The site on this target, a DUF985 domain-containing protein, posed a problem of mixed chemistry. Aromatic rings and prolines lay among acidic and basic side chains, so a binder had to cover nonpolar surface while accommodating the charges around it. The starting design was a helical minibinder of 66 residues.

Target sequence: MKQTANAWINAFKMEKHPEGGYYKPVYKSGLDVRGRGGETRAAYTSIYFLLGRNDVSRFHKLTADEIWYYHAGAPLTVHMIDPKGRYETARLGLNLDQGEQPQLLVPAGIIFGATPDEGHPESDFALVSCMVAPGFEFSDFTLFDRKDLLAIYPQHEAIVRRLTRP

Starting binder: DLEERVEREFRALEDAFEAGDPAAAYLLLIRLYKESGGWSPEQAARLRRMSRDFQDYMYDDARRRR

At the start, the binder's second helix lay against target H17, P18, F138 and F141, with a salt bridge from binder K34 to target D145. Its third helix also met target F138 and extended over the strand around target P25. Each trial mutated the running best and was compared with it. All structures and binding outcomes were computed, and none was measured.

## Trial 1: A23Y

The A23Y binder was predicted to bind more tightly than the start. The alanine, in the second helix, had only grazed target K16 and P18, whereas the tyrosine lay against K16, H17 and P18. Its ring probably covered surface that a methyl group could hardly reach. Binder Y26 also gained a hydrogen bond to target H17. This design became the running best.

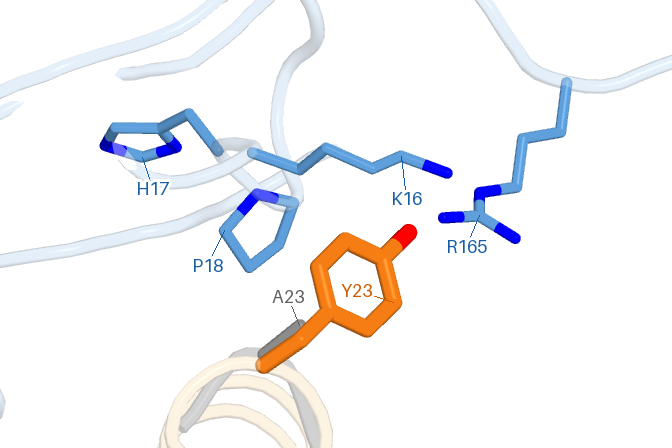
A23Y is shown near target K16, H17 and P18, with the old side chain gray, the new one orange and target residues blue. Throughout, dashed lines are the polar contacts of just the one model drawn; some don't hold up in repeat predictions, and the text doesn't count them.

## Trial 2: Y26F/Y59F

Y26F/Y59F came out level with the running best in the prediction. Binder position 26 lost its hydrogen bond to target H17 but kept its ring against target H17, P18, Y23 and F138. In the third helix, binder F59 retained the tyrosine's contacts and added target I47, while binder Q55 hydrogen-bonded to target K28. The pair was not kept.

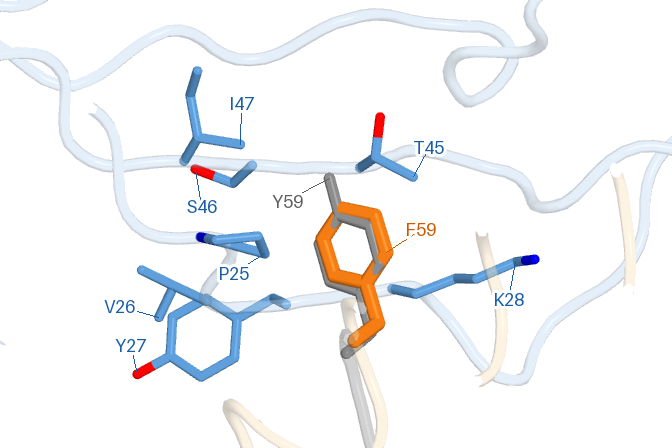
Y59F is shown with target P25 through K28 and T45 through I47.

## Trial 3: Y59F

Y59F alone left predicted binding about the same. Phenylalanine touched target P25, V26, Y27, K28 and T45 just as tyrosine had, suggesting that the ring mattered more than its hydroxyl. The running best kept Y59.

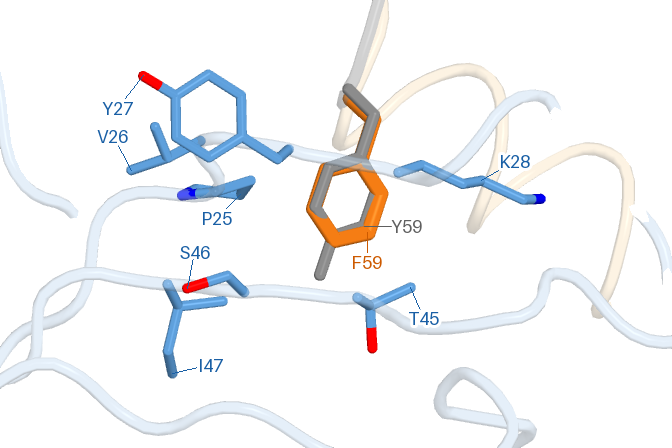
Y59F is shown beside target P25, Y27, K28 and T45.

## Trial 4: R63H/R65W

With R63H/R65W, the prediction hardly moved. Neither residue at binder position 63 made a lasting contact. In the binder's terminal loop, R65 had brushed target K13 and K24, and the tryptophan rested against target F12 instead. This aromatic contact brought no evident benefit, and both mutations were dropped.

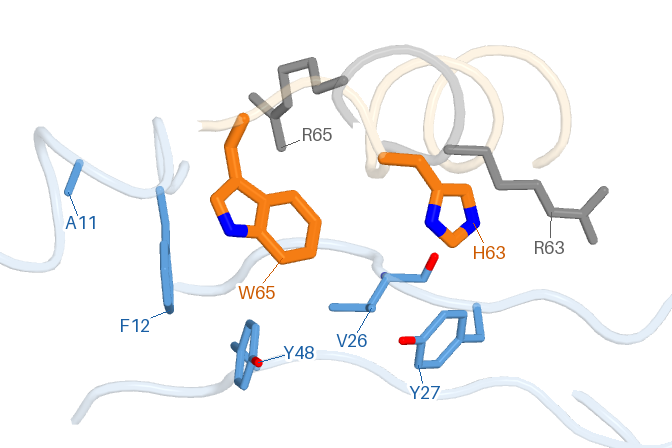
R63H/R65W is shown near target F12, V26 and Y27, with the old binder superimposed on the new pose.

## Trial 5: F54Y/Y59L

F54Y/Y59L was predicted to bind more weakly and was discarded. Binder Y54 stayed against target F138 and added a hydrogen bond to target Y23, while binder L59 lost contact with target T45. Leucine may have covered the strand less well than a ring, or the new hydroxyl may have been costly to bury. The paired change could not separate these explanations.

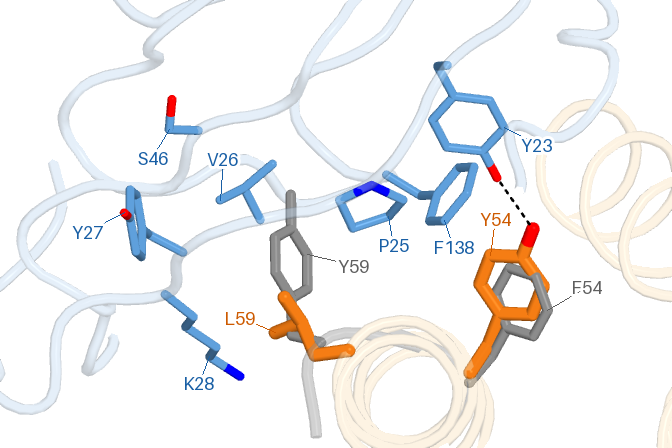
F54Y/Y59L is shown with target Y23, P25, Y27, K28 and F138.

## Trial 6: P22S/Y59F

P22S/Y59F finished about even in the prediction. Serine at binder position 22, like proline, only skimmed target E15. Binder F59 traded contact with target V26 for I47, again serving about as well as tyrosine. Neither mutation was carried forward.

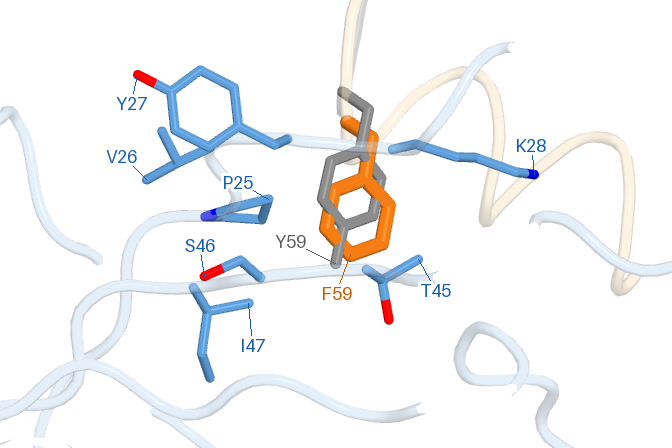
Y59F is shown near target P25, V26, Y27 and I47.

## Trial 7: Y26F

On its own, Y26F made little difference to predicted binding. The hydrogen bond to target H17 disappeared, but the ring stayed against target H17, P18, Y23 and F138. That bond apparently added little, perhaps because it merely replaced bonds to water. The running best was unchanged.

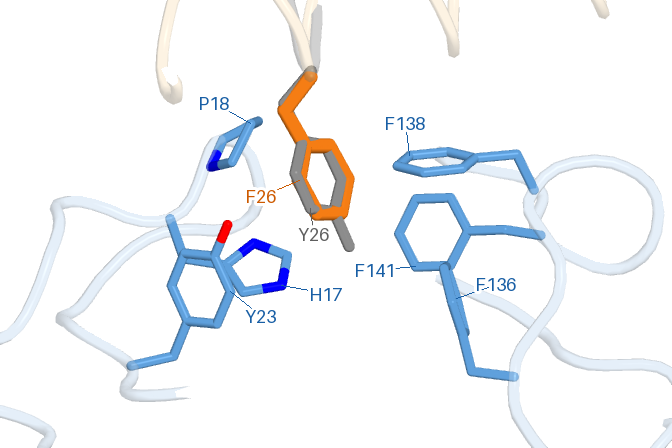
Y26F is shown among target H17, P18, Y23 and F138.

## Trial 8: P22H/Q55N

P22H/Q55N came out ahead in the prediction. Where binder P22 had hardly reached target E15, histidine lay against it and formed a hydrogen bond. The shorter amide of binder N55 kept the hydrogen bond to the backbone of target F136 and the contact with F138, though it lost its packing against F136. Binder S51 also met target F138.

Histidine's reach toward the carboxylate was a plausible source of the gain, since the smaller serine had made no such bond, but neither mutation was tested alone. Both joined A23Y in the running best.

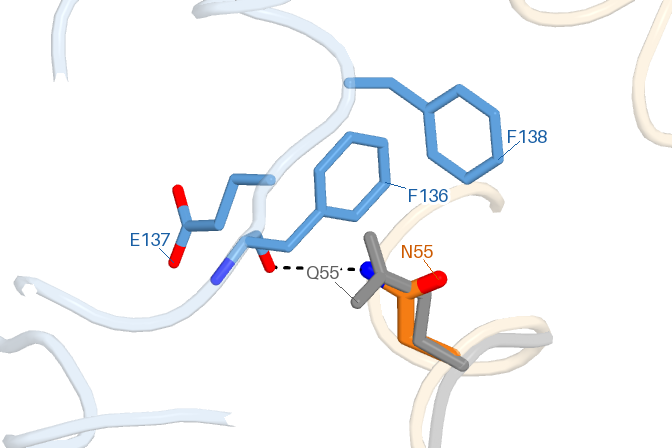
Q55N is shown beside target F136, E137 and F138.

## Trial 9: L29K/Y33W

L29K/Y33W fell far behind in the prediction and was rejected. Binder L29 and Y33 had both rested on target F138, with Y33 also touching S139. The mutant could not be placed reliably on the target, so its contacts were unknown. A charge beside the phenyl ring, a bulky indole, or both may have disrupted the fit.

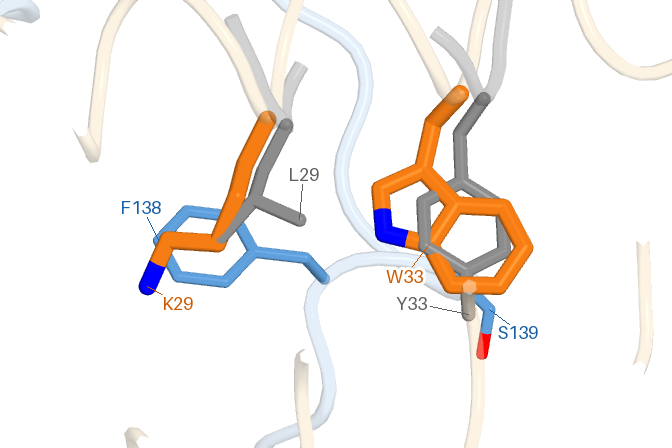
L29K/Y33W is shown with target F138 and S139.

## Trial 10: L27M/K34R

Predicted binding was essentially unchanged by L27M/K34R. Binder M27 touched target P18 as leucine had. Binder K34 had formed salt bridges with target D145 and D148; arginine kept the D145 bridge and exchanged the other for a hydrogen bond to the backbone of target L143. Either cation seemed to suit this acidic edge, and the pair was not kept.

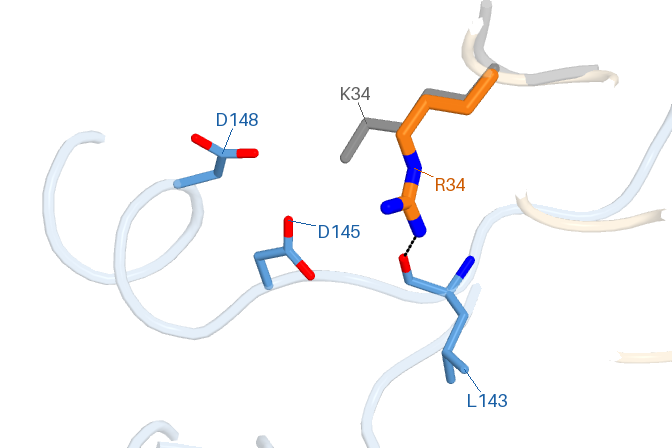
K34R is shown near target L143, D145 and D148.

## Trial 11: F54A/M58F

The F54A/M58F binder was predicted to bind more weakly. Alanine at binder position 54 lost the contact with target F138, and binder F58 met that ring while giving up methionine's contact with target P25. Binder I30 and N55 also lost touch with target F138. Moving the aromatic group one helical turn apparently failed to rebuild the packing, and both mutations were discarded.

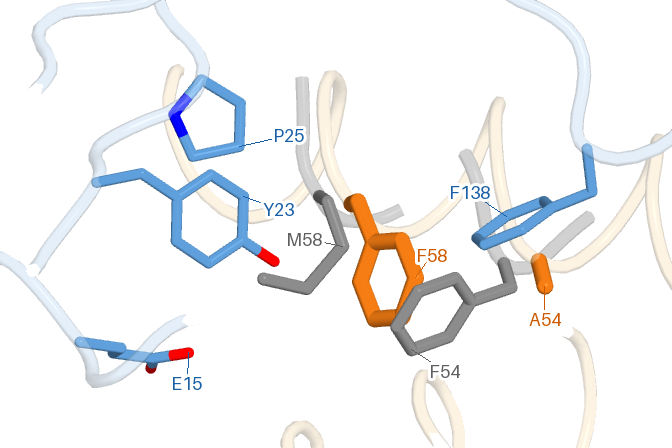
F54A/M58F is shown with target Y23, P25 and F138.

## Trial 12: Y26F/Y33Q

Y26F/Y33Q was neither ahead nor behind in the prediction. Binder F26 again kept the ring contacts without the hydrogen bond to target H17. Binder Q33 touched target F138 and S139 as tyrosine had, so position 33 did not seem to require a ring. The running best stayed as it was.

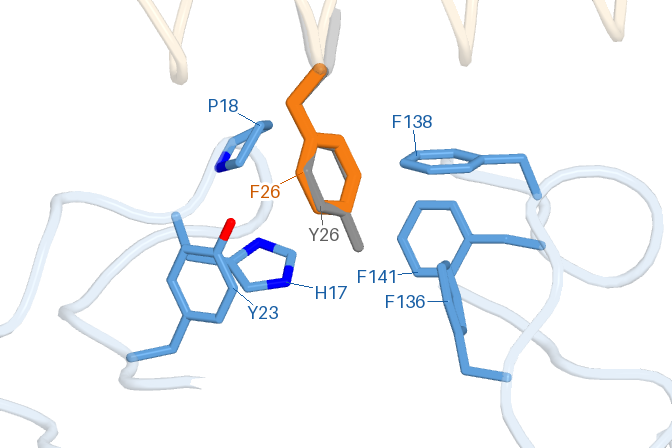
Y26F is shown beside target H17, P18, Y23 and F138.

## Trial 13: R48H

R48H produced no clear change in predicted binding. The arginine, in the binder's third helix, had no persistent partner, and histidine only grazed target E137. Binder R52 gained a hydrogen bond to the backbone of target T40 without evident benefit. The mutation was dropped.

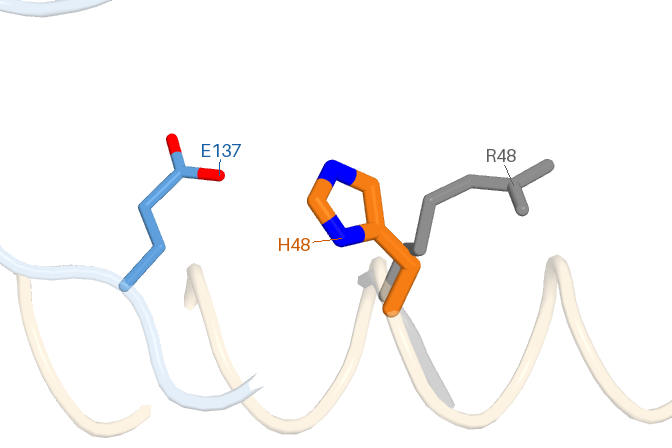
R48H is shown near target E137.

## Trial 14: L27D/D56G

L27D/D56G tied with the running best in the prediction and was not kept. Binder D27 preserved leucine's contact with target P18 and added a salt bridge to target R165, while binder G56 lost the aspartate's bridge to target K28. These changes may have offset each other. Elsewhere, binder K34 bonded to the backbone of target L143, binder R52 met target E137, and binder N55 lost contact with target F138.

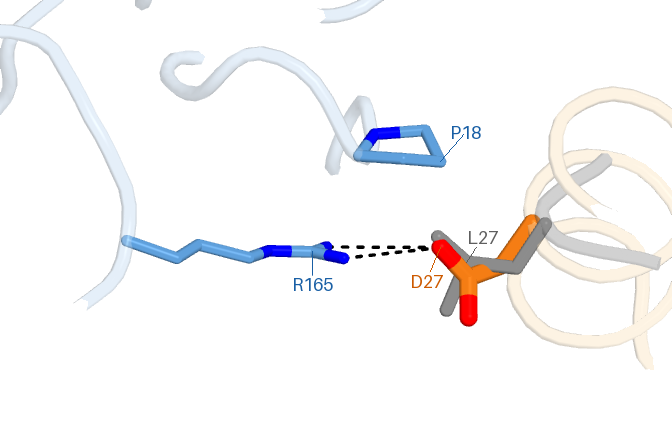
L27D is shown with target P18 and R165.

## Trial 15: Y26F/L27D

Y26F/L27D was predicted to bind more tightly and became the running best. Binder D27 again touched target P18 and paired with R165, this time with binder D56 still present. Binder F26 gave up the hydrogen bond to target H17 and extended its ring contacts to target F136. Binder R65 came close to the like charge of target K24.

Because Y26F had been neutral in earlier trials, the new salt bridge was the likelier contributor. However, L27D was never tested alone, and the two neighbors may have acted together.

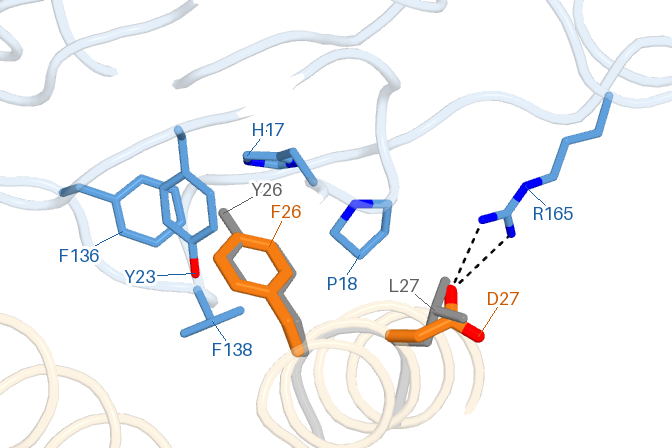
Y26F/L27D is shown among target H17, P18, Y23, F136, F138 and R165.

## Trial 16: L29I/R65E

L29I/R65E left the prediction about where it was. Binder I29 maintained leucine's nonpolar contact with target F138. Binder R65 had formed a salt bridge with target E15 while sitting near K24; glutamate paired with K24 instead, removing the repulsion but also the original bridge. Binder F26 lost contact with target F136. Neither mutation was retained.

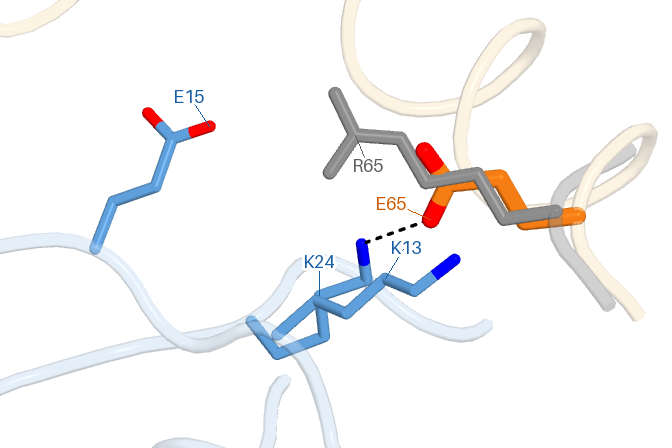
R65E is shown near target K13, E15 and K24.

## Trial 17: A44S/R65E

A44S/R65E also came out level in the prediction and was not kept. Binder position 44 made no sustained contact as alanine or serine. Binder E65 again exchanged target E15 for K24 as its partner, suggesting that this mixed patch accepted either charge.

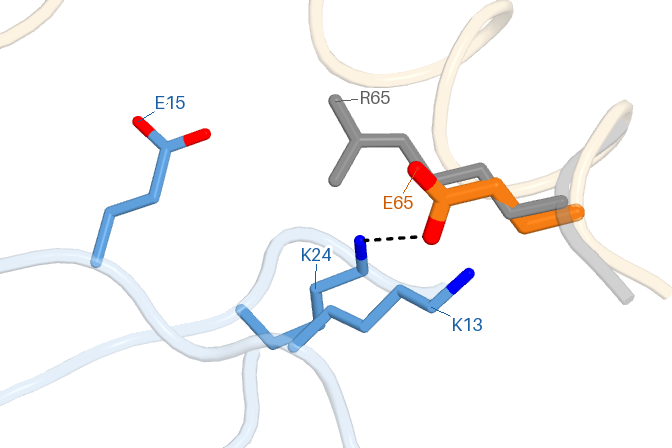
R65E is shown with target K13, E15 and K24.

## What the predictions favored

The overall best design, from trial 15, carried P22H/A23Y/Y26F/L27D/Q55N. It was predicted to bind far more tightly than the start, with a confidently modelled interface.

Final binder: DLEERVEREFRALEDAFEAGDHYAAFDLLIRLYKESGGWSPEQAARLRRMSRDFNDYMYDDARRRR

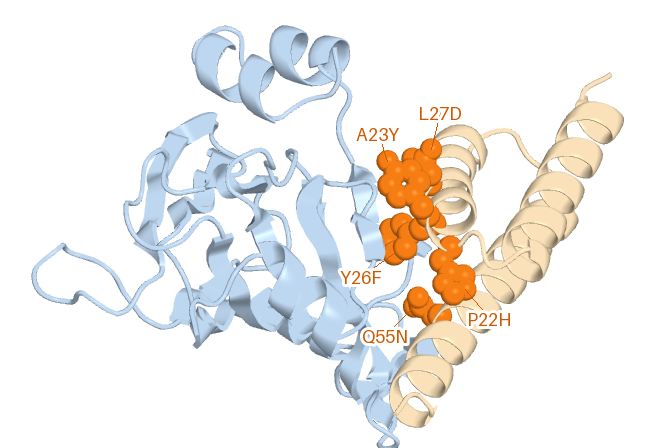
The final complex is shown with the target pale blue, the binder pale orange and side chains that differ from the start as orange spheres.

The predictions favored close, largely nonpolar packing around target F138, supplied by an aromatic ring at binder position 26, leucine or isoleucine at 29, and F54. Binder position 33 accepted tyrosine or glutamine, and I30 covered target P18, F141 and L143. Tyrosine at binder position 23 suited target K16 through P18. The strand around target P25 was covered by binder M58 and either tyrosine or phenylalanine at 59.

Around this core, the favored design placed polar groups next to specific partners. Binder H22 hydrogen-bonded to target E15, and binder N55 to the backbone of target F136. Acids at binder positions 27 and 56 faced target R165 and K28, and a cation at 34 faced target D145. Changes tried at binder positions 44, 48, 63 and 65 offered little.

The combinations to avoid, according to the predictions, were F54Y/Y59L, F54A/M58F and especially L29K/Y33W. Each altered the size or polarity of a side chain touching target F138, although no single mutation could be blamed.